# Editing a minibinder against a bacterial class II cytochrome c

The binder covered a mostly helical surface of a bacterial class II cytochrome c, where lysines surround a small hydrophobic patch. All structures and binding outcomes here were computed, and none was measured in an experiment.

Target sequence: MNKKLKMTVLALVSSAILSTAVQASNFKEADDAIHYRQSAFSLMAHNFGDMGAMLKGKKPFDSEIFAMRAQNVAALSKLPLEGFIPGSDQGETEALAKIWTEKSDFDAKMKTLQDNAAALLLASASDDKKLLKQSFMQVAKSCKGCHDVYKKD

Starting binder, 66 residues: MTEKELLERIARRIGKENGFSEEQLEDLILYVQFFKDDSDDFENYDELEEFVIEKVEEFKEINSPA

Computed backbone of the complex, before any changes:
């Protein structure tokens, strides 16, 4: 077998390994991945919205409930990323195809959300309403930043 | 023009008058729009502008050094 054929075989094996790693998702079909991430975002939006209602004065501020909501947001923020598998921008979703061509930026924005949600959780243990508002708004900014680039209008 | 769009325009104008960077303007606009409650019923532009001015002062305090 000549040197060209050996190098071609090695390259194909390397490519297959990378492709197999991508195909090793926890989801049978794209619709399952879409449903999973949409459910995580819906739960996150509910918890975050309740915290927002307290900060706006729409309901009494309860520090224990606020901290529990922050804990839920931090945990839920870690879930959606695995639901963004290749091809899951098709079907019943508002996700844009550019997620895949700009994957490093998308992943960085998801990481920023996770980091800001963790910071909000830490802030939720304080009596400092200024810090709570600041950390809450950083999470909100993270949500908007991703939606503006990767979500259909 | 929606109220959300009007708040953005007022906040951007007042933020520029306060010397905010473009990043600070985007953060200010988000803050103003978030804290505008649907139950807040403004009769005219001046009341809406006063609301935005108040939120700009809160925003400055939140983002000031300790």
């Amino acid at each position: 077998m000549n040197k060209k054929l050996k190098m071609t075989v090695l390259a194909l094996v390397s490519s297959a390994i990378l492709s197999t790693a991508v195909q090793a998702s926890n989801f049978k079909e794209a619709d399952d991945a879409i449903h999973y991430r949409q459910s995580a975002f819906s739960l996150m939006a509910h918890n975050f919205g309740d915290m927002g209602a307290m900060l706006k004065g729409k309901k009494p501020f309860d520090s224990e409930i606020f901290a529990m909501r922050a804990q839920n947001v931090a945990a839920l923020s870690k879930l959606p990323l695995e639901g963004f598998i290749p091809g899951s921008d098709q079907g019943e979703t508002e996700a844009l195809a550019k997620i895949w061509t700009e994957k490093s930026d998308f992943d960085a924005k998801m990481k920023t959300l996770q980091d800001n949600a963790a910071a909000l959780l830490l802030a939720s243990a304080s009596d400092d309403k200024k810090l709570l508002k600041q950390s809450f708004m950083q999470v909100a900014k993270s949500c908007k930043g991703c939606h503006d680039v990767y979500k259909k209008d | 023009m929606t109220e959300k769009e009007l708040l953005e325009r007022i906040a951007r104008r007042i933020g520029k008058e306060n010397g905010f960077s473009e990043e600070q303007l985007e953060d200010l606009i988000l803050y103003v729009q978030f804290f505008k409650d649907d139950s807040d019923d403004f009769e005219n532009y001046d009341e809406l502008e006063e609301f935005v001015i108040e939120k700009v002062e809160e925003f400055k305090e939140i983002n000031s050094p300790a």

Initially, the binder's second helix laid Leu30, Tyr31 and Phe34 against target Met137, with Phe35 alongside. Binder Glu23 and Asp27 paired with target Lys141, and binder Asp37 with target Lys58. Each mutant was made from the best design so far, called the parent sequence.

## 1. Mutant F20L

The F20L mutant was predicted to associate about as readily as the parent sequence. Neither side chain at this loop position kept in contact with the target, and the edit was dropped.

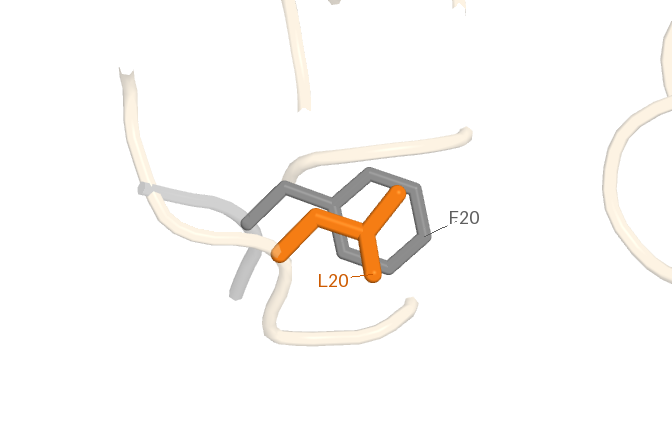
Binder edit F20L, with the old side chain gray and the new one orange; target residues, blue in close-ups, are too distant to appear. In every panel, a dashed line is a polar contact in that particular model; the text counts only contacts that most of the models share.

## 2. Mutant F35M, E54A, I62V

With F35M, E54A and I62V, predicted affinity sank below that of the parent sequence, which was retained. Binder Phe35 had rested against target Leu55, Lys56 and Lys133, and third-helix Ile62 against target Lys130, Lys133 and Gln134. Binder Glu54 had no lasting partner. The mutant could not be placed reliably, leaving the cause unresolved.

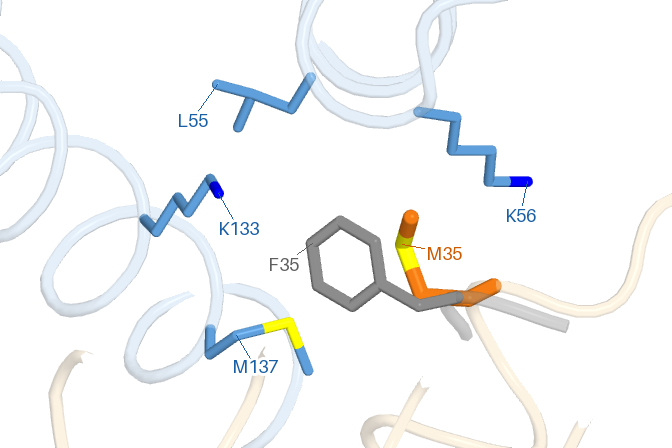
F35M beside target Leu55, Lys56, Lys133 and Met137.

## 3. Mutant F34V, K55Q

Together, F34V and K55Q boosted predicted binding, and both were carried forward. Binder Phe34 had touched target Gly52, Lys56, Phe136 and Met137, whereas the smaller valine reached only Phe136. Binder position 55 stayed off the interface, and binder Glu23 lost its salt bridge to target Lys141. These thinner contacts did not explain the gain.

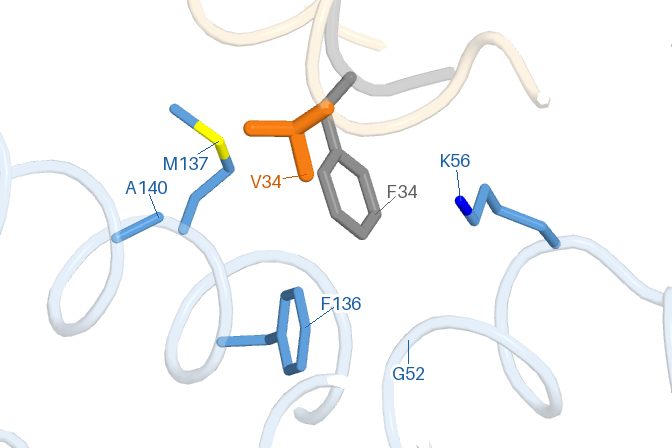
F34V among target Gly52, Lys56, Phe136, Met137 and Ala140.

## 4. Mutant N18H, F35M, I62V

When N18H, F35M and I62V entered the parent sequence, modelled binding declined, so none was kept. Binder Met35 lay against target Lys56, giving up phenylalanine's contacts with target Leu55, Lys133 and Phe136. Binder Val62 added contact with target Lys133 and a backbone hydrogen bond to Gln134. Binder position 18, in the first helix, engaged nothing on the target either way.

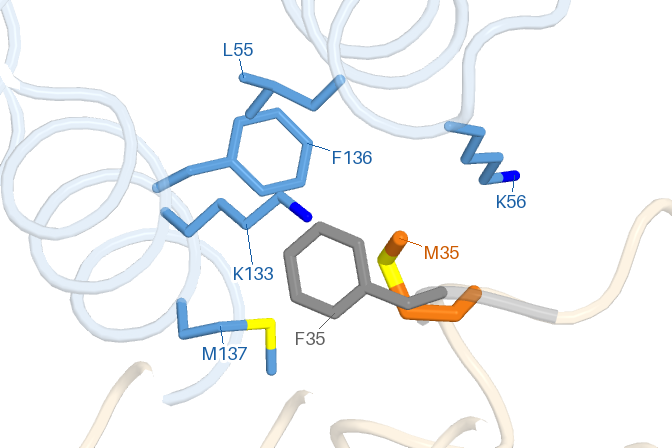
F35M with target Leu55, Lys56, Lys133 and Phe136.

## 5. Mutant F35M, I62V

Predicted affinity went down with just F35M and I62V, and the parent sequence stood. Binder Met35 touched target Lys56 and Lys133, while Val62, like isoleucine, met target Gln134. The preceding decline therefore had not required N18H. Lost aromatic packing on target Leu55 and Phe136 may have mattered in this background, though neither edit was tested alone.

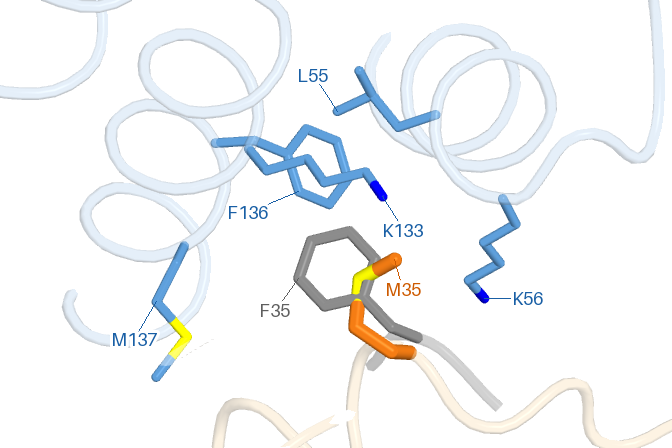
F35M near target Leu55, Lys56, Lys133 and Phe136.

## 6. Mutant F35M, D38P, I62V

Relative to the parent sequence, F35M, D38P and I62V strengthened the predicted association, and all were adopted. Binder Met35 and Val62 made the same contacts as in mutant 4. Binder Val34 gained a backbone hydrogen bond to target Lys56, and binder Ser64 bonded to target Lys130 as binder Glu61 let go of it.

Only D38P separated this mutant from mutant 5, yet neither aspartate nor proline held a target contact there. Proline restricts the backbone, so it may have steadied the binder loop following the second helix.

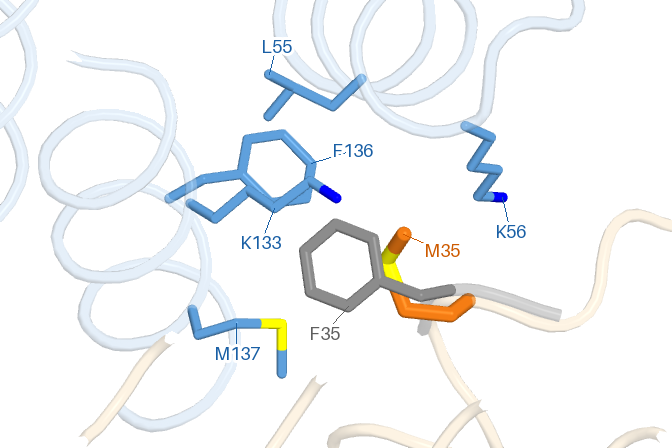
F35M alongside target Leu55, Lys56, Lys133 and Phe136.

## 7. Mutant E50A

The E50A mutant was computed to associate roughly as readily as the parent sequence, and was set aside. This third-helix position had no persistent target contact with or without its charge.

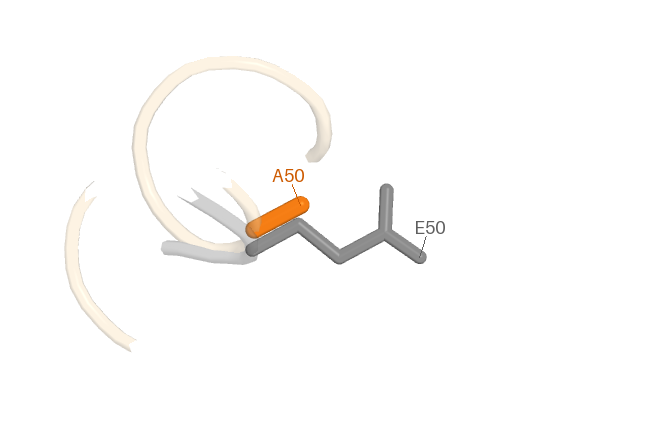
E50A, with no target residue near enough to draw.

## 8. Mutant E58D

The E58D mutant's predicted affinity rose above that of the parent sequence, which it replaced. Both acids formed a salt bridge from the third helix to target Lys133. Aspartate is one methylene shorter and may have held that pairing with less flexibility to lose.

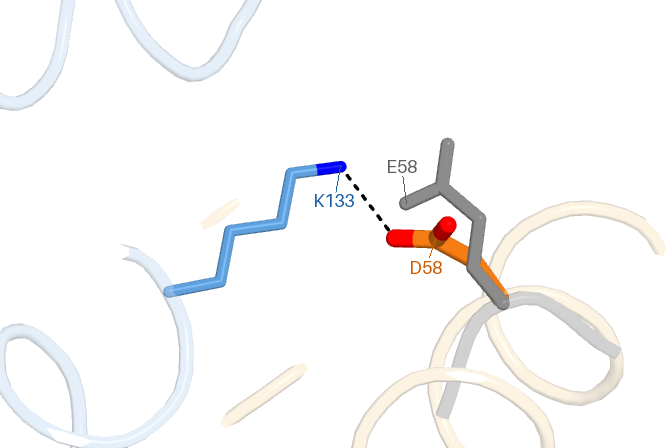
E58D beside target Lys133.

## 9. Mutant L30F, M35Y

The effect of L30F with M35Y was to reduce predicted binding, and the pair was dropped. Binder Phe30 kept leucine's contacts with target Met137, Lys141 and Lys144 and added Ala140. Binder Tyr35 left target Lys56 for Lys133, Phe136 and Met137, hydrogen bonding to the Lys133 backbone. Broader contact thus brought no benefit, and neither edit could be blamed alone.

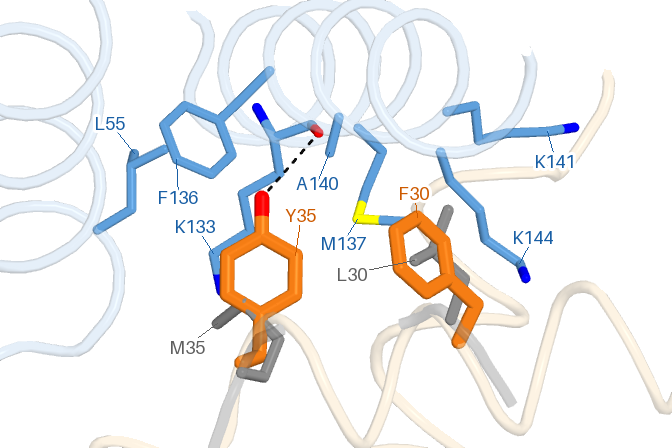
L30F and M35Y with target Lys133, Phe136, Met137, Ala140, Lys141 and Lys144.

## 10. Mutant D27N, D37A, E61D

Once D27N, D37A and E61D were introduced, modelled binding declined sharply, and the parent sequence remained. Binder Asp27 had formed a salt bridge with target Lys141, and loop residue Asp37 with target Lys56, while Glu61 only grazed target Lys130. No dependable arrangement emerged for the mutant. Removing acids that faced lysines was a plausible cause.

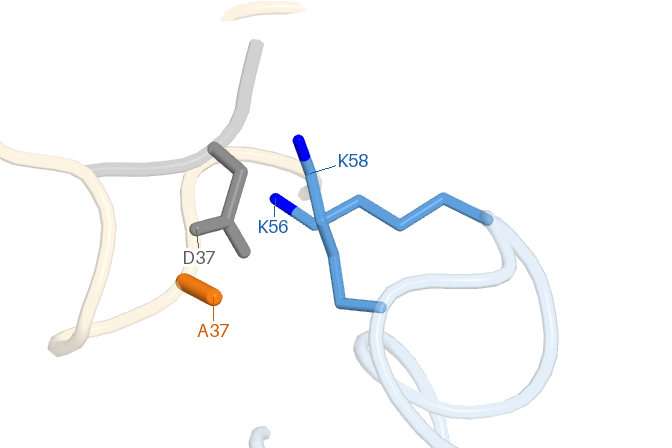
D37A beside target Lys56 and Lys58.

## 11. Mutant K36L, A66G

Predicted affinity fell with K36L and A66G, so neither was retained. Before and after, these binder loop positions merely brushed target Lys56 and Lys130, respectively. The contacts offered no explanation.

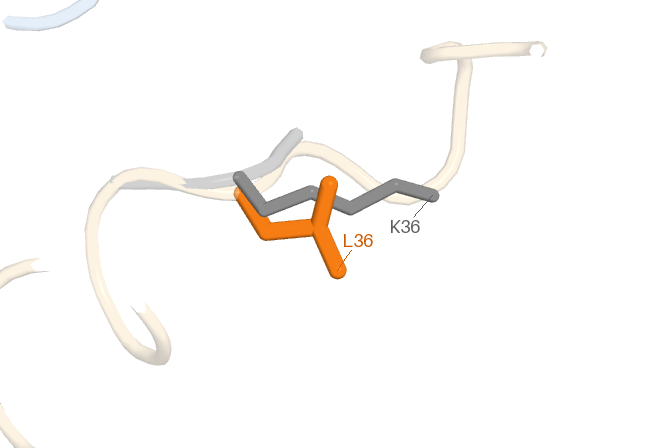
K36L, with no target residue within drawing distance.

## 12. Mutant M35L, D37T, D58N

Compared with the parent sequence, M35L, D37T and D58N greatly weakened the computed association and were discarded. Binder Met35 had leaned on target Lys56, and binder Asp37 and Asp58 had paired with target Lys56 and Lys133. The mutant's placement was uncertain. As in mutant 10, lost charge pairing seemed a likely contributor, since threonine and asparagine are neutral.

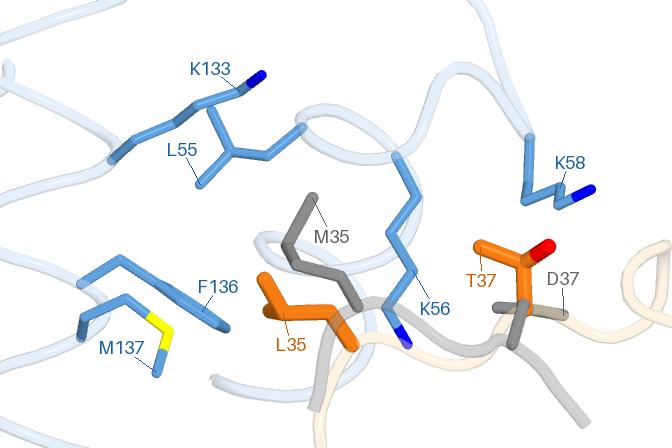
M35L and D37T, laid onto the earlier design's pose, near target Lys56, Lys58, Lys133 and Phe136.

## 13. Mutant L30F, S64G

The mutant carrying L30F and S64G was predicted to associate more readily than the parent sequence, and took its place. Binder Phe30 again added target Ala140 to leucine's contacts, and binder Val34 also reached Ala140. Glycine at binder position 64 gave up serine's hydrogen bonds to target Lys130. Fuller coverage of the hydrophobic patch may have helped, but L30F had also appeared in the less favored mutant 9, so any benefit depended on the accompanying edit.

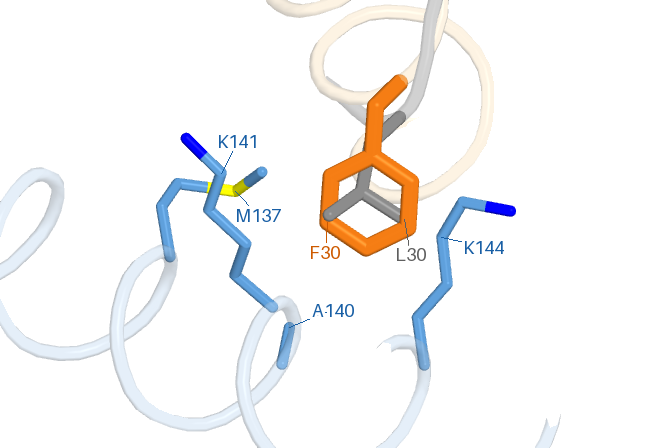
L30F against target Met137, Ala140, Lys141 and Lys144.

## 14. Mutant N44T, I53T

With N44T and I53T, expected affinity stayed about level, and the parent sequence was unchanged. Binder positions 44, in a loop, and 53, in the third helix, lacked stable target contacts in both designs.

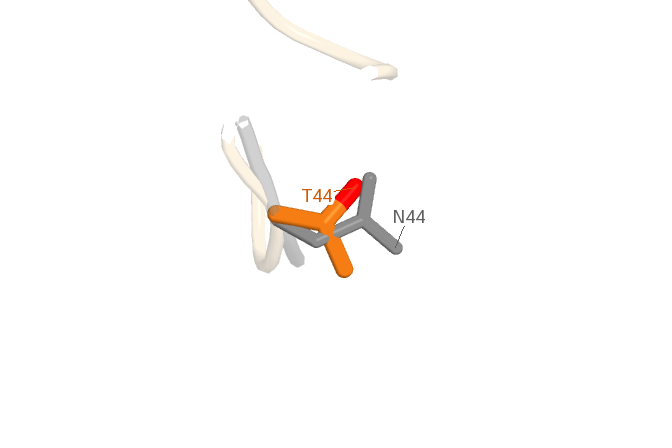
N44T, with no target residue close enough to show.

## 15. Mutant F30W, D58E

F30W and D58E together cut predicted binding severely and were not kept. Binder Phe30 had covered target Met137, Ala140, Lys141 and Lys144, and binder Asp58 had paired with target Lys133, but the mutant gave no trustworthy complex. Tryptophan may have been too bulky, although D58E also undid the edit favored in mutant 8.

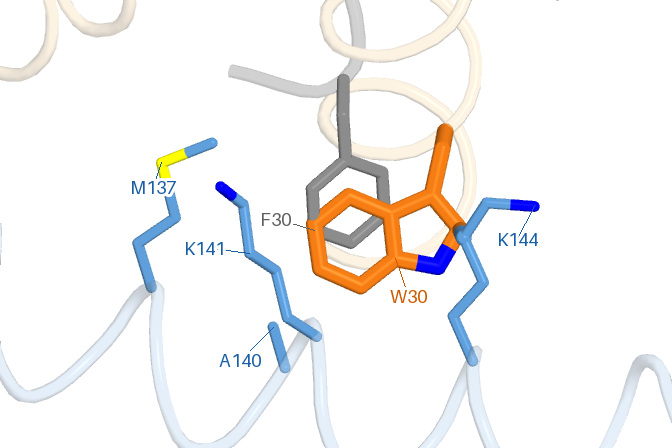
F30W with target Met137, Ala140, Lys141 and Lys144.

## 16. Mutant L28A, A66N

When L28A and A66N were added, modelled binding declined, and both were dropped. Neither binder position held a target contact before or after. Trimming second-helix Leu28 might have loosened the binder's own fold, but the interface gave no answer.

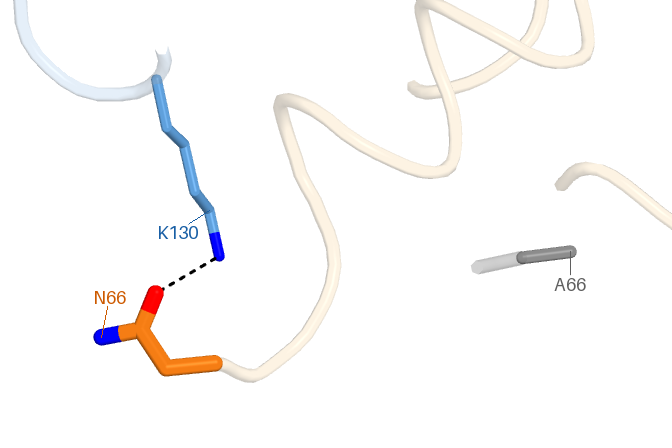
A66N near target Lys130, with the old binder laid onto the new pose.

## The resulting design

Mutant 13 was the best overall, with predicted binding far better than at the start. It carried L30F, F34V, M35 from F35M, D38P, K55Q, E58D, I62V and S64G.

Final sequence: MTEKELLERIARRIGKENGFSEEQLEDLIFYVQVMKDPSDDFENYDELEEFVIEQVEDFKEVNGPA

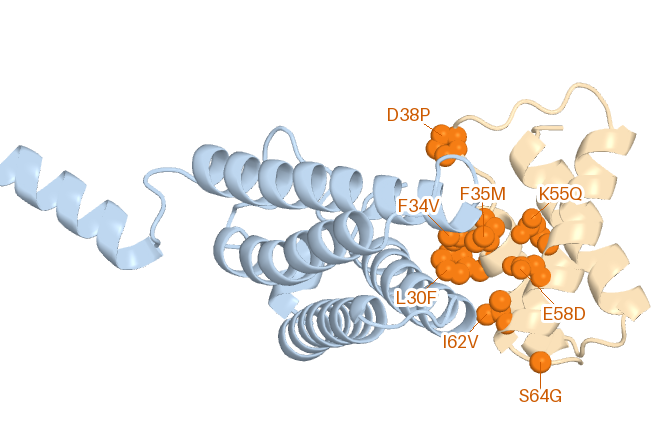
The whole final complex, with the target pale blue, the binder pale orange and side chains that differ from the start as orange spheres.

## What this target wants

The predictions favored a hydrophobic center on the binder's second helix: aromatic Phe30 and Tyr31 and compact Val34 over target Met137, with flexible Met35 against target Lys56. In the third helix, small, branched Val62 met target Lys133 and Gln134. Binder Met35 and Val62 were favored only together with proline at loop position 38.

Around that center, the predictions favored short acids facing lysines, with binder Asp27, Asp37, Asp40 and Asp58 paired to target Lys141, Lys56, Lys58 and Lys133, respectively. They argued against neutralizing several of these acids at once or lengthening Asp58. Tryptophan at binder position 30 and tyrosine at 35 also looked worth avoiding, though each was seen only alongside another edit.